User: The target is a DUF3562 domain-containing protein from Phytohabitans: MTSEQDRPLIDEELREQFAVDHLKQALTSDFDDHPATEVEQAVEDAREQYADAPVRDFVPNLVERDARDRLKESG
The starting nanobody is: QVQLVESGGGLVQAGGSLTLSCVASGRTDSIDVMGWFRQAPGKEREFVAAINLFYGRTNYADSVKGRFTISRDDAKNTVYLQMNSLKPEETAVYYCAAVEVLRRGGYYDERYYWGQGTQVTVSS

A model of the two together, with the target as the first chain:
Amino acid sequence: MTSEQDRPLIDEELREQFAVDHLKQALTSDFDDHPATEVEQAVEDAREQYADAPVRDFVPNLVERDARDRLKESG
Amino acid sequence: QVQLVESGGGLVQAGGSLTLSCVASGRTDSIDVMGWFRQAPGKEREFVAAINLFYGRTNYADSVKGRFTISRDDAKNTVYLQMNSLKPEETAVYYCAAVEVLRRGGYYDERYYWGQGTQVTVSS
């Protein structure tokens, strides 16, 4: 049975996910001394801090600063 | 408090170009993202473009990719929206928006600021 978590994404959610995926690729290149999985996790952890943000269109741009900060701290 | 003031709107023929500006003043040190939205009469406000102020990464609505460019000045107090190849359906009030992120004891608070809007009218 399909749950709400299994629904197809709406257009706004798809736009956000594409932007987040692009950010992950860029940061994997920038932080090439980190495993790609650590970069991806840093982005998702930063994204969770904005889970309730009212303007979703800004989320990918907000996430980059916090994701980079997490990666710098983990060394 | 942050105040946002847009300028650069006006009347332009289809296919023409305009550059919008948004100047942020007040307490601007903690603004992380600035961007543009637009609202045509009788329609919902829709996203146009965003830029993060520290790294310069841009994000665009699909309808404007390749024609619009968001940029910032070196001081990060002003963002610009260069609009090329304008279409009549892009007639709208264009609003600047900014997001301040306040970090307190591990919690993030987002504060959103909006300008007054600037009218863009694209004639056919």
Where do they meet?

Expert: Mostly along target helices, where hydrophobic F58 and L62 lie beside a polar stretch from N61 to K72. Numbering is sequential along each chain, not an antibody scheme. All structures and changes in binding here are computed, not measured.

User: What does V33P/N52L/Y108R do?

Expert: Binder V33 touches target F58, N61 and L62, binder N52 hydrogen-bonds to target N61 and E64, and binder Y108 contacts target Q49, Y50 and D66. Predicted affinity rises sharply, making this mutant the template, the design that further mutations build on. Proline keeps valine's contacts, leucine lies against target N61, E64 and R65, and arginine against target Q49 and Y50. Proline may stiffen CDR1 while leucine covers the carbon stems of polar side chains, but their contributions are inseparable.

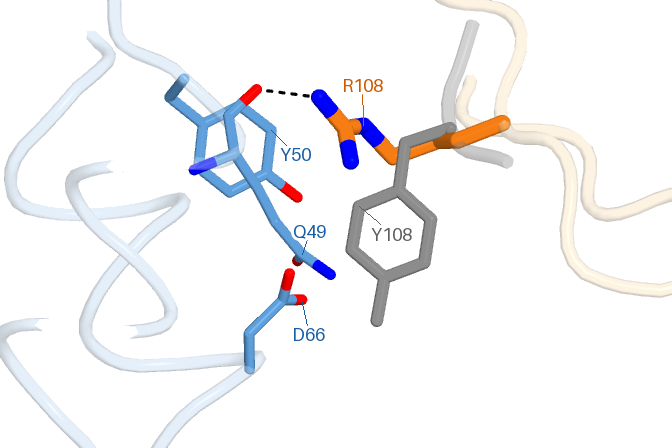
Y108R, old side chain gray and new orange, with target Q49, Y50 and D66 in blue. Here and below, any dashes link polar atoms that lie close in one sampled model; the description keeps to bonds found in a majority of the models.

User: And D32S/E110S/Y112E?

Expert: Binder D32 meets target R65, binder E110 target Y50, and binder Y112 target P54, V55 and F58. The mutant scores far below the template, with no reliable pose. Swapping a ring for a charge on that hydrophobic patch is plausibly costly.

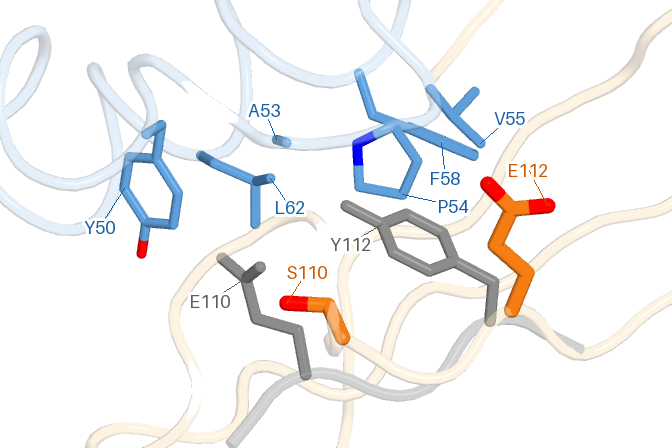
Y112E and E110S overlaid on the template's pose, near target Y50, P54, V55 and F58.

User: What about A50V/Y55I/R103K?

Expert: Binder A50 touches target F58, and binder R103 grazes target D66. Binder Y55 rests on target R65, R68 and K72 and hydrogen-bonds to target D69. Predicted affinity falls steeply, and the placement is uncertain. Isoleucine cannot make tyrosine's hydrogen bonds, and valine may crowd target F58.

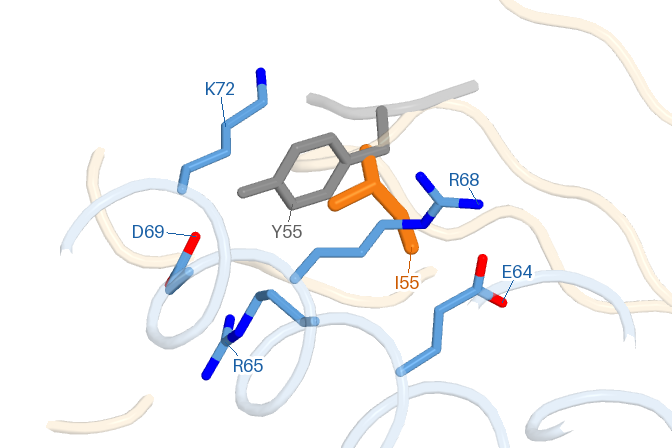
Y55I overlaid on the template's pose, near target R65, R68, D69 and K72.

User: P33V/Y55F/V99I?

Expert: Binder P33 and V99 both touch target F58 and L62, while the tyrosine bonds to target D69. The mutant is predicted to destabilize the complex greatly. No dependable pose emerges, so the missing hydroxyl and proline are only suspects.

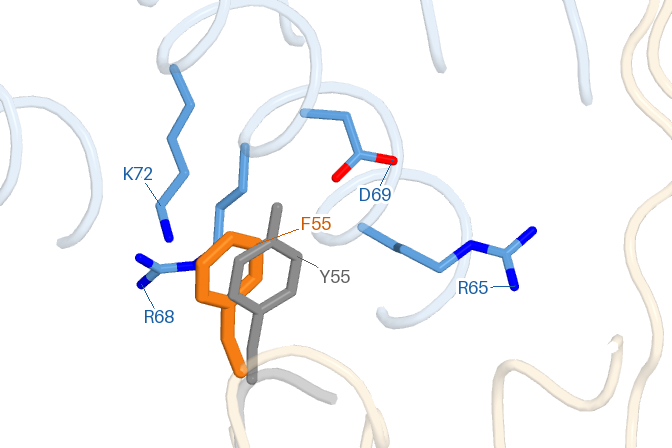
Y55F overlaid on the template's pose, near target R65, R68, D69 and K72.

User: How does I51G/L52F/V101S fare?

Expert: Binder I51 grazes target N61, binder L52 covers target N61, E64 and R65, and binder V101 touches target R65. It scores far below the template. Phenylalanine keeps leucine's partners and serine hydrogen-bonds to target R65, but binder Y55 loses its bond to the backbone of target D69. Added bulk or a flexible glycine may disturb CDR2.

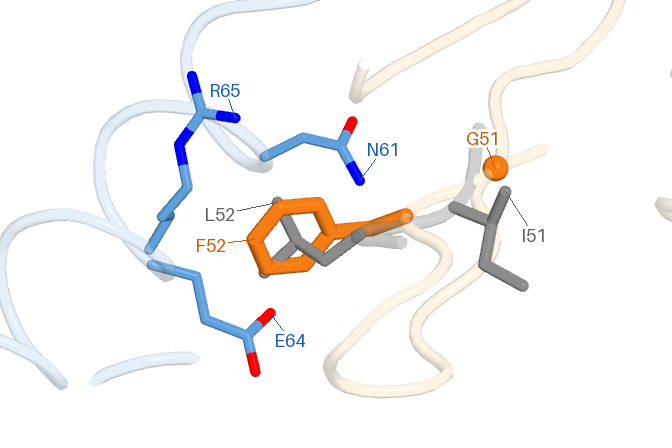
L52F and I51G with target N61, E64 and R65.

User: And L52S/A97L/V99G?

Expert: Binder L52 spans target N61, E64 and R65, while binder A97 and V99 touch target F58. Predicted affinity falls. The new leucine reaches target V55 and F58, but serine and glycine make scant contact, and binder F37 loses target F58. Thinner packing is the likely cost.

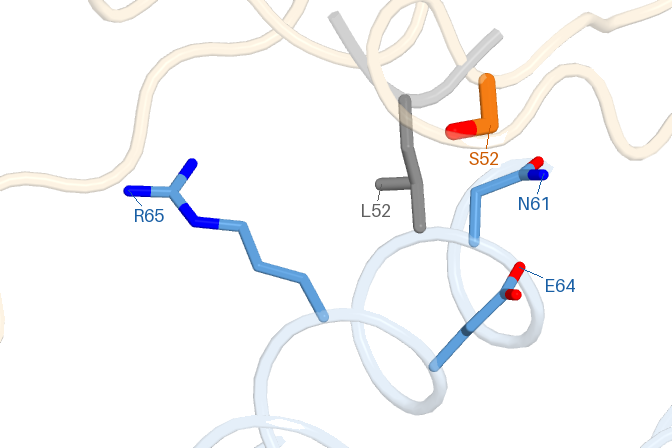
L52S with target N61, E64 and R65.

User: What of L52I/R57M/V101I?

Expert: Binder L52 and V101 touch target R65, and binder R57 forms a salt bridge with target E64, close to target R68. The mutant scores far below the template. The pose shifts, with binder I52 keeping leucine's partners and methionine losing the bridge. Target E64 may need a polar partner, or isoleucine's branching may fit poorly.

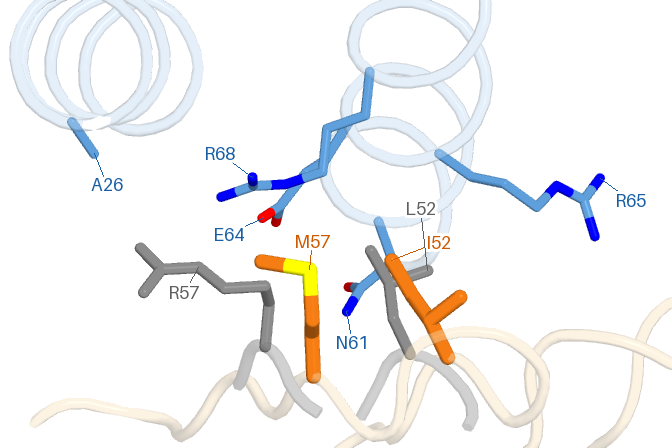
L52I and R57M with target N61, E64, R65 and R68.

User: R57T/E100L/Y107R?

Expert: Binder R57 pairs with target E64 beside positively charged target R68; binder E100 and Y107 have no steady contacts. This is predicted to stabilize the complex and becomes the template. Threonine hydrogen-bonds to target E64, plausibly satisfying it without repelling target R68. The other two still lack steady contacts but could contribute indirectly.

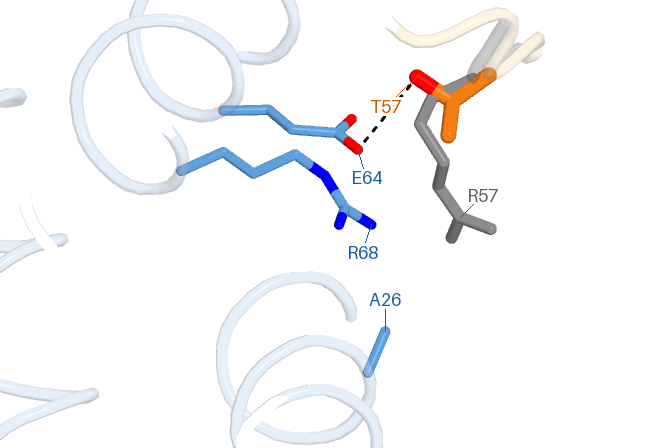
R57T with target A26, E64 and R68.

User: What does L52I/V101I/Y112F do?

Expert: Binder L52 covers target N61, E64 and R65, binder V101 skims the surface, and binder Y112 covers target P54, V55 and F58. Predicted affinity falls sharply. Phenylalanine adds target L62, but binder I52 loses target N61 and binder R108 loses its packing against target Y50. Leucine's shape may matter.

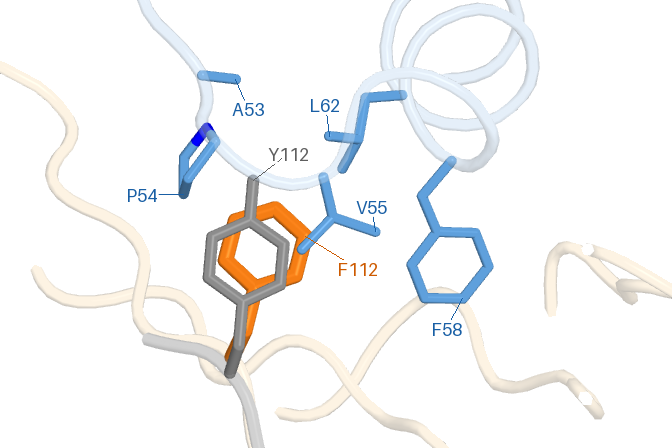
Y112F with target P54, V55, F58 and L62.

User: And L52Q/N59L/R103H?

Expert: Binder L52 touches target N61, binder N59 hydrogen-bonds to it, and binder R103 grazes target D66. The mutant scores far below the template and cannot be placed reliably. Exchanging polar and nonpolar groups around target N61 may spoil the fit.

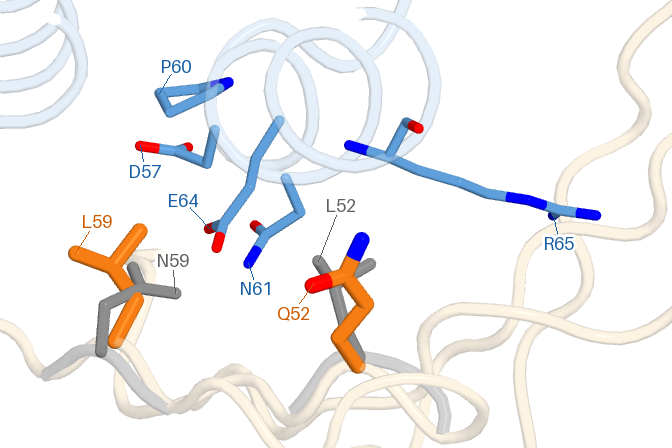
L52Q and N59L overlaid on the template's pose, near target D57, N61, E64 and R65.

User: How about F54W/R108T/Y112F?

Expert: Binder F54 grazes target K72, binder R108 bonds to target Q49, Y50 and D66, and binder Y112 covers the hydrophobic patch. These mutations are predicted to destabilize the complex greatly. Tryptophan finds no steady contact, phenylalanine keeps tyrosine's partners, and threonine retains target Q49 and Y50. Losing the salt bridge to target D66 may hurt, as may losing tyrosine's hydroxyl.

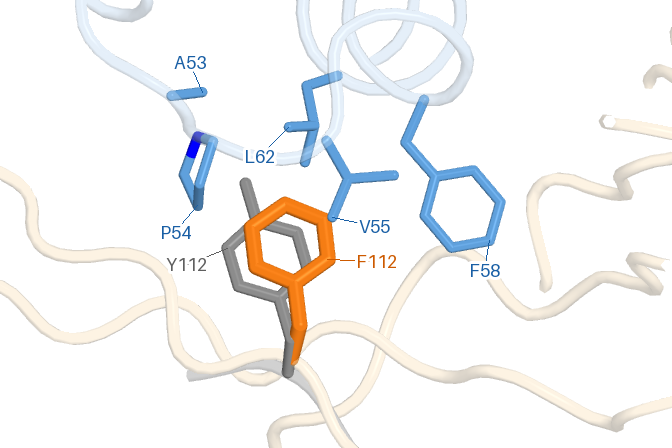
Y112F with target P54, V55 and F58.

User: G35S/L52F/Y55W?

Expert: Binder G35 grazes target F58, binder L52 and Y55 share target R65, and the tyrosine bonds to target D69. Predicted affinity falls steeply, leaving no trustworthy pose. All three replacements are larger, so crowding is possible.

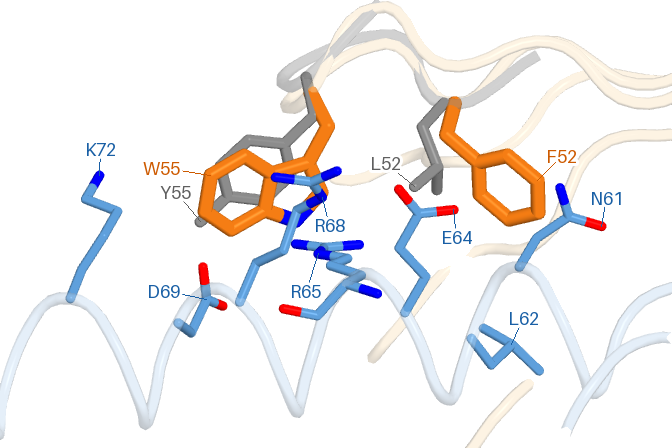
Y55W and L52F overlaid on the template's pose, near target N61, R65, R68 and D69.

User: And S30G/L102R/E110L?

Expert: Binder S30 and L102 lack steady contacts, while binder E110 touches target Y50. The mutant scores above the template and replaces it. Leucine contacts target Y50 and A53, glycine grazes target R65, and arginine finds no steady partner. Leucine probably suits that nonpolar spot better than glutamate, though its effect is not isolated.

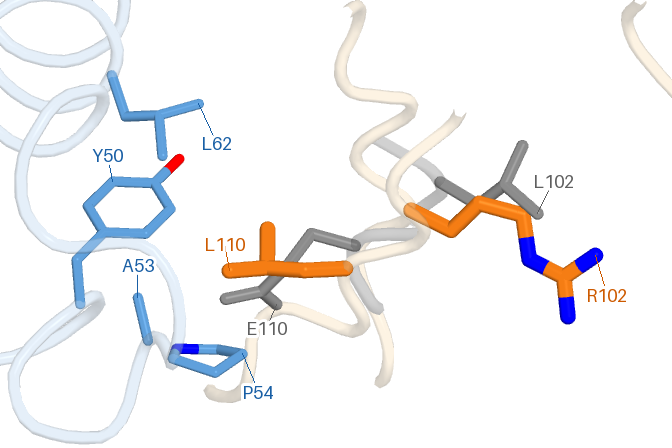
E110L and L102R with target Y50, A53, P54 and L62.

User: What about L52N/T57R/R104S?

Expert: Binder L52 covers target N61, E64 and R65, binder T57 bonds to target E64, and binder R104 has no steady contact. Predicted affinity falls sharply. Asparagine hydrogen-bonds to target N61 and arginine regains the salt bridge, but binder Y55 loses some contact with target D69. Lost packing and renewed repulsion from target R68 may outweigh the new bonds.

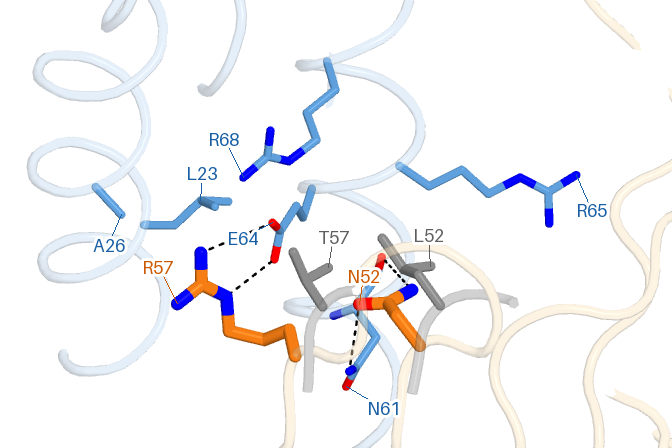
T57R and L52N with target N61, E64, R65 and R68.

User: P33Y/T57H/V101W?

Expert: Binder P33 sits against target F58, N61 and L62, binder T57 bonds to target E64, and binder V101 skims target Y50, L62 and R65. It scores far below the template, without a reliable pose. There may be no room for these aromatic rings.

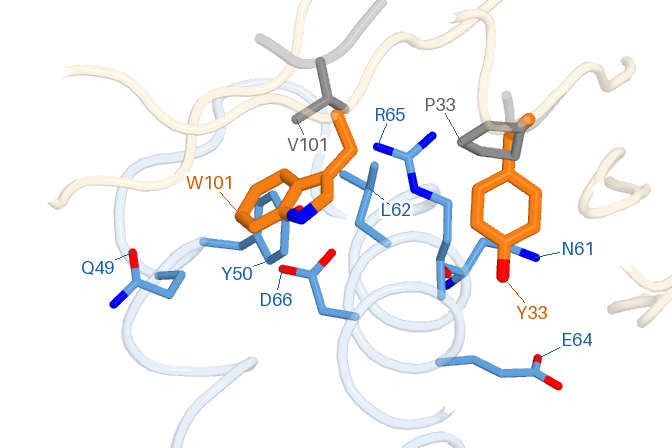
P33Y and V101W overlaid on the template's pose, near target Y50, N61, L62 and R65.

User: And P33H/N59Y/V101L?

Expert: Binder P33 rests on target F58, N61 and L62, while binder N59 and V101 make only glancing contact. The mutant is predicted to destabilize the complex greatly. Its placement is uncertain, but histidine may overfill proline's space.

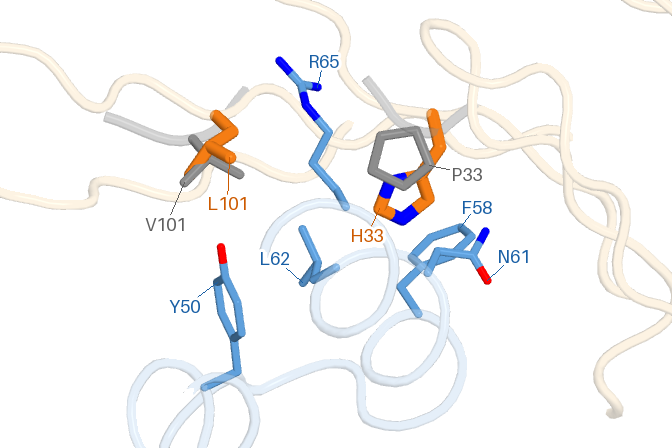
P33H and V101L with target Y50, F58, N61, L62 and R65.

User: Which design is best overall?

Expert: The one carrying S30G/V33P/N52L/R57T/E100L/L102R/Y107R/Y108R/E110L, which scores far above the start and has a confidently predicted interface: QVQLVESGGGLVQAGGSLTLSCVASGRTDGIDPMGWFRQAPGKEREFVAAILLFYGTTNYADSVKGRFTISRDDAKNTVYLQMNSLKPEETAVYYCAAVLVRRRGGRRDLRYYWGQGTQVTVSS

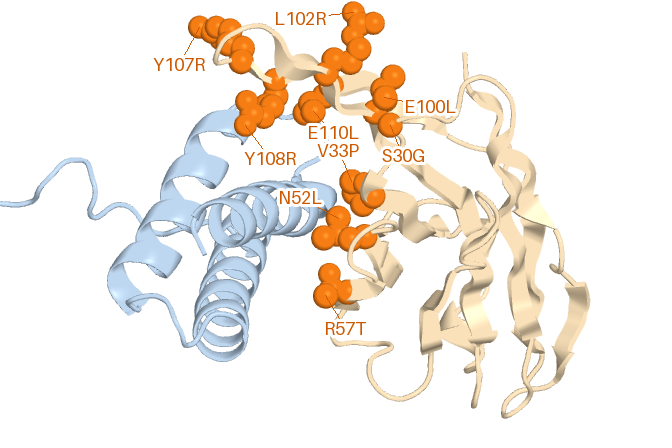
The final complex, target pale blue and binder pale orange, with side chains that differ from the start as orange spheres.

User: What does this target want from a binder?

Expert: The predictions favor a hydrophobic enclosure for target F58, formed by binder P33, F37, A50, A97, V99 and Y112, with binder L110 on target Y50 and A53. Along the polar stretch, they favor leucine at binder position 52, a small hydrogen-bonding residue at 57 for target E64, tyrosine at 55 for target D69, and arginine at 108 for target D66.

They disfavor bulky rings at binder position 33 and replacing binder L52, Y55 or Y112, even conservatively. Because the mutations come in groups, each preference remains an inference.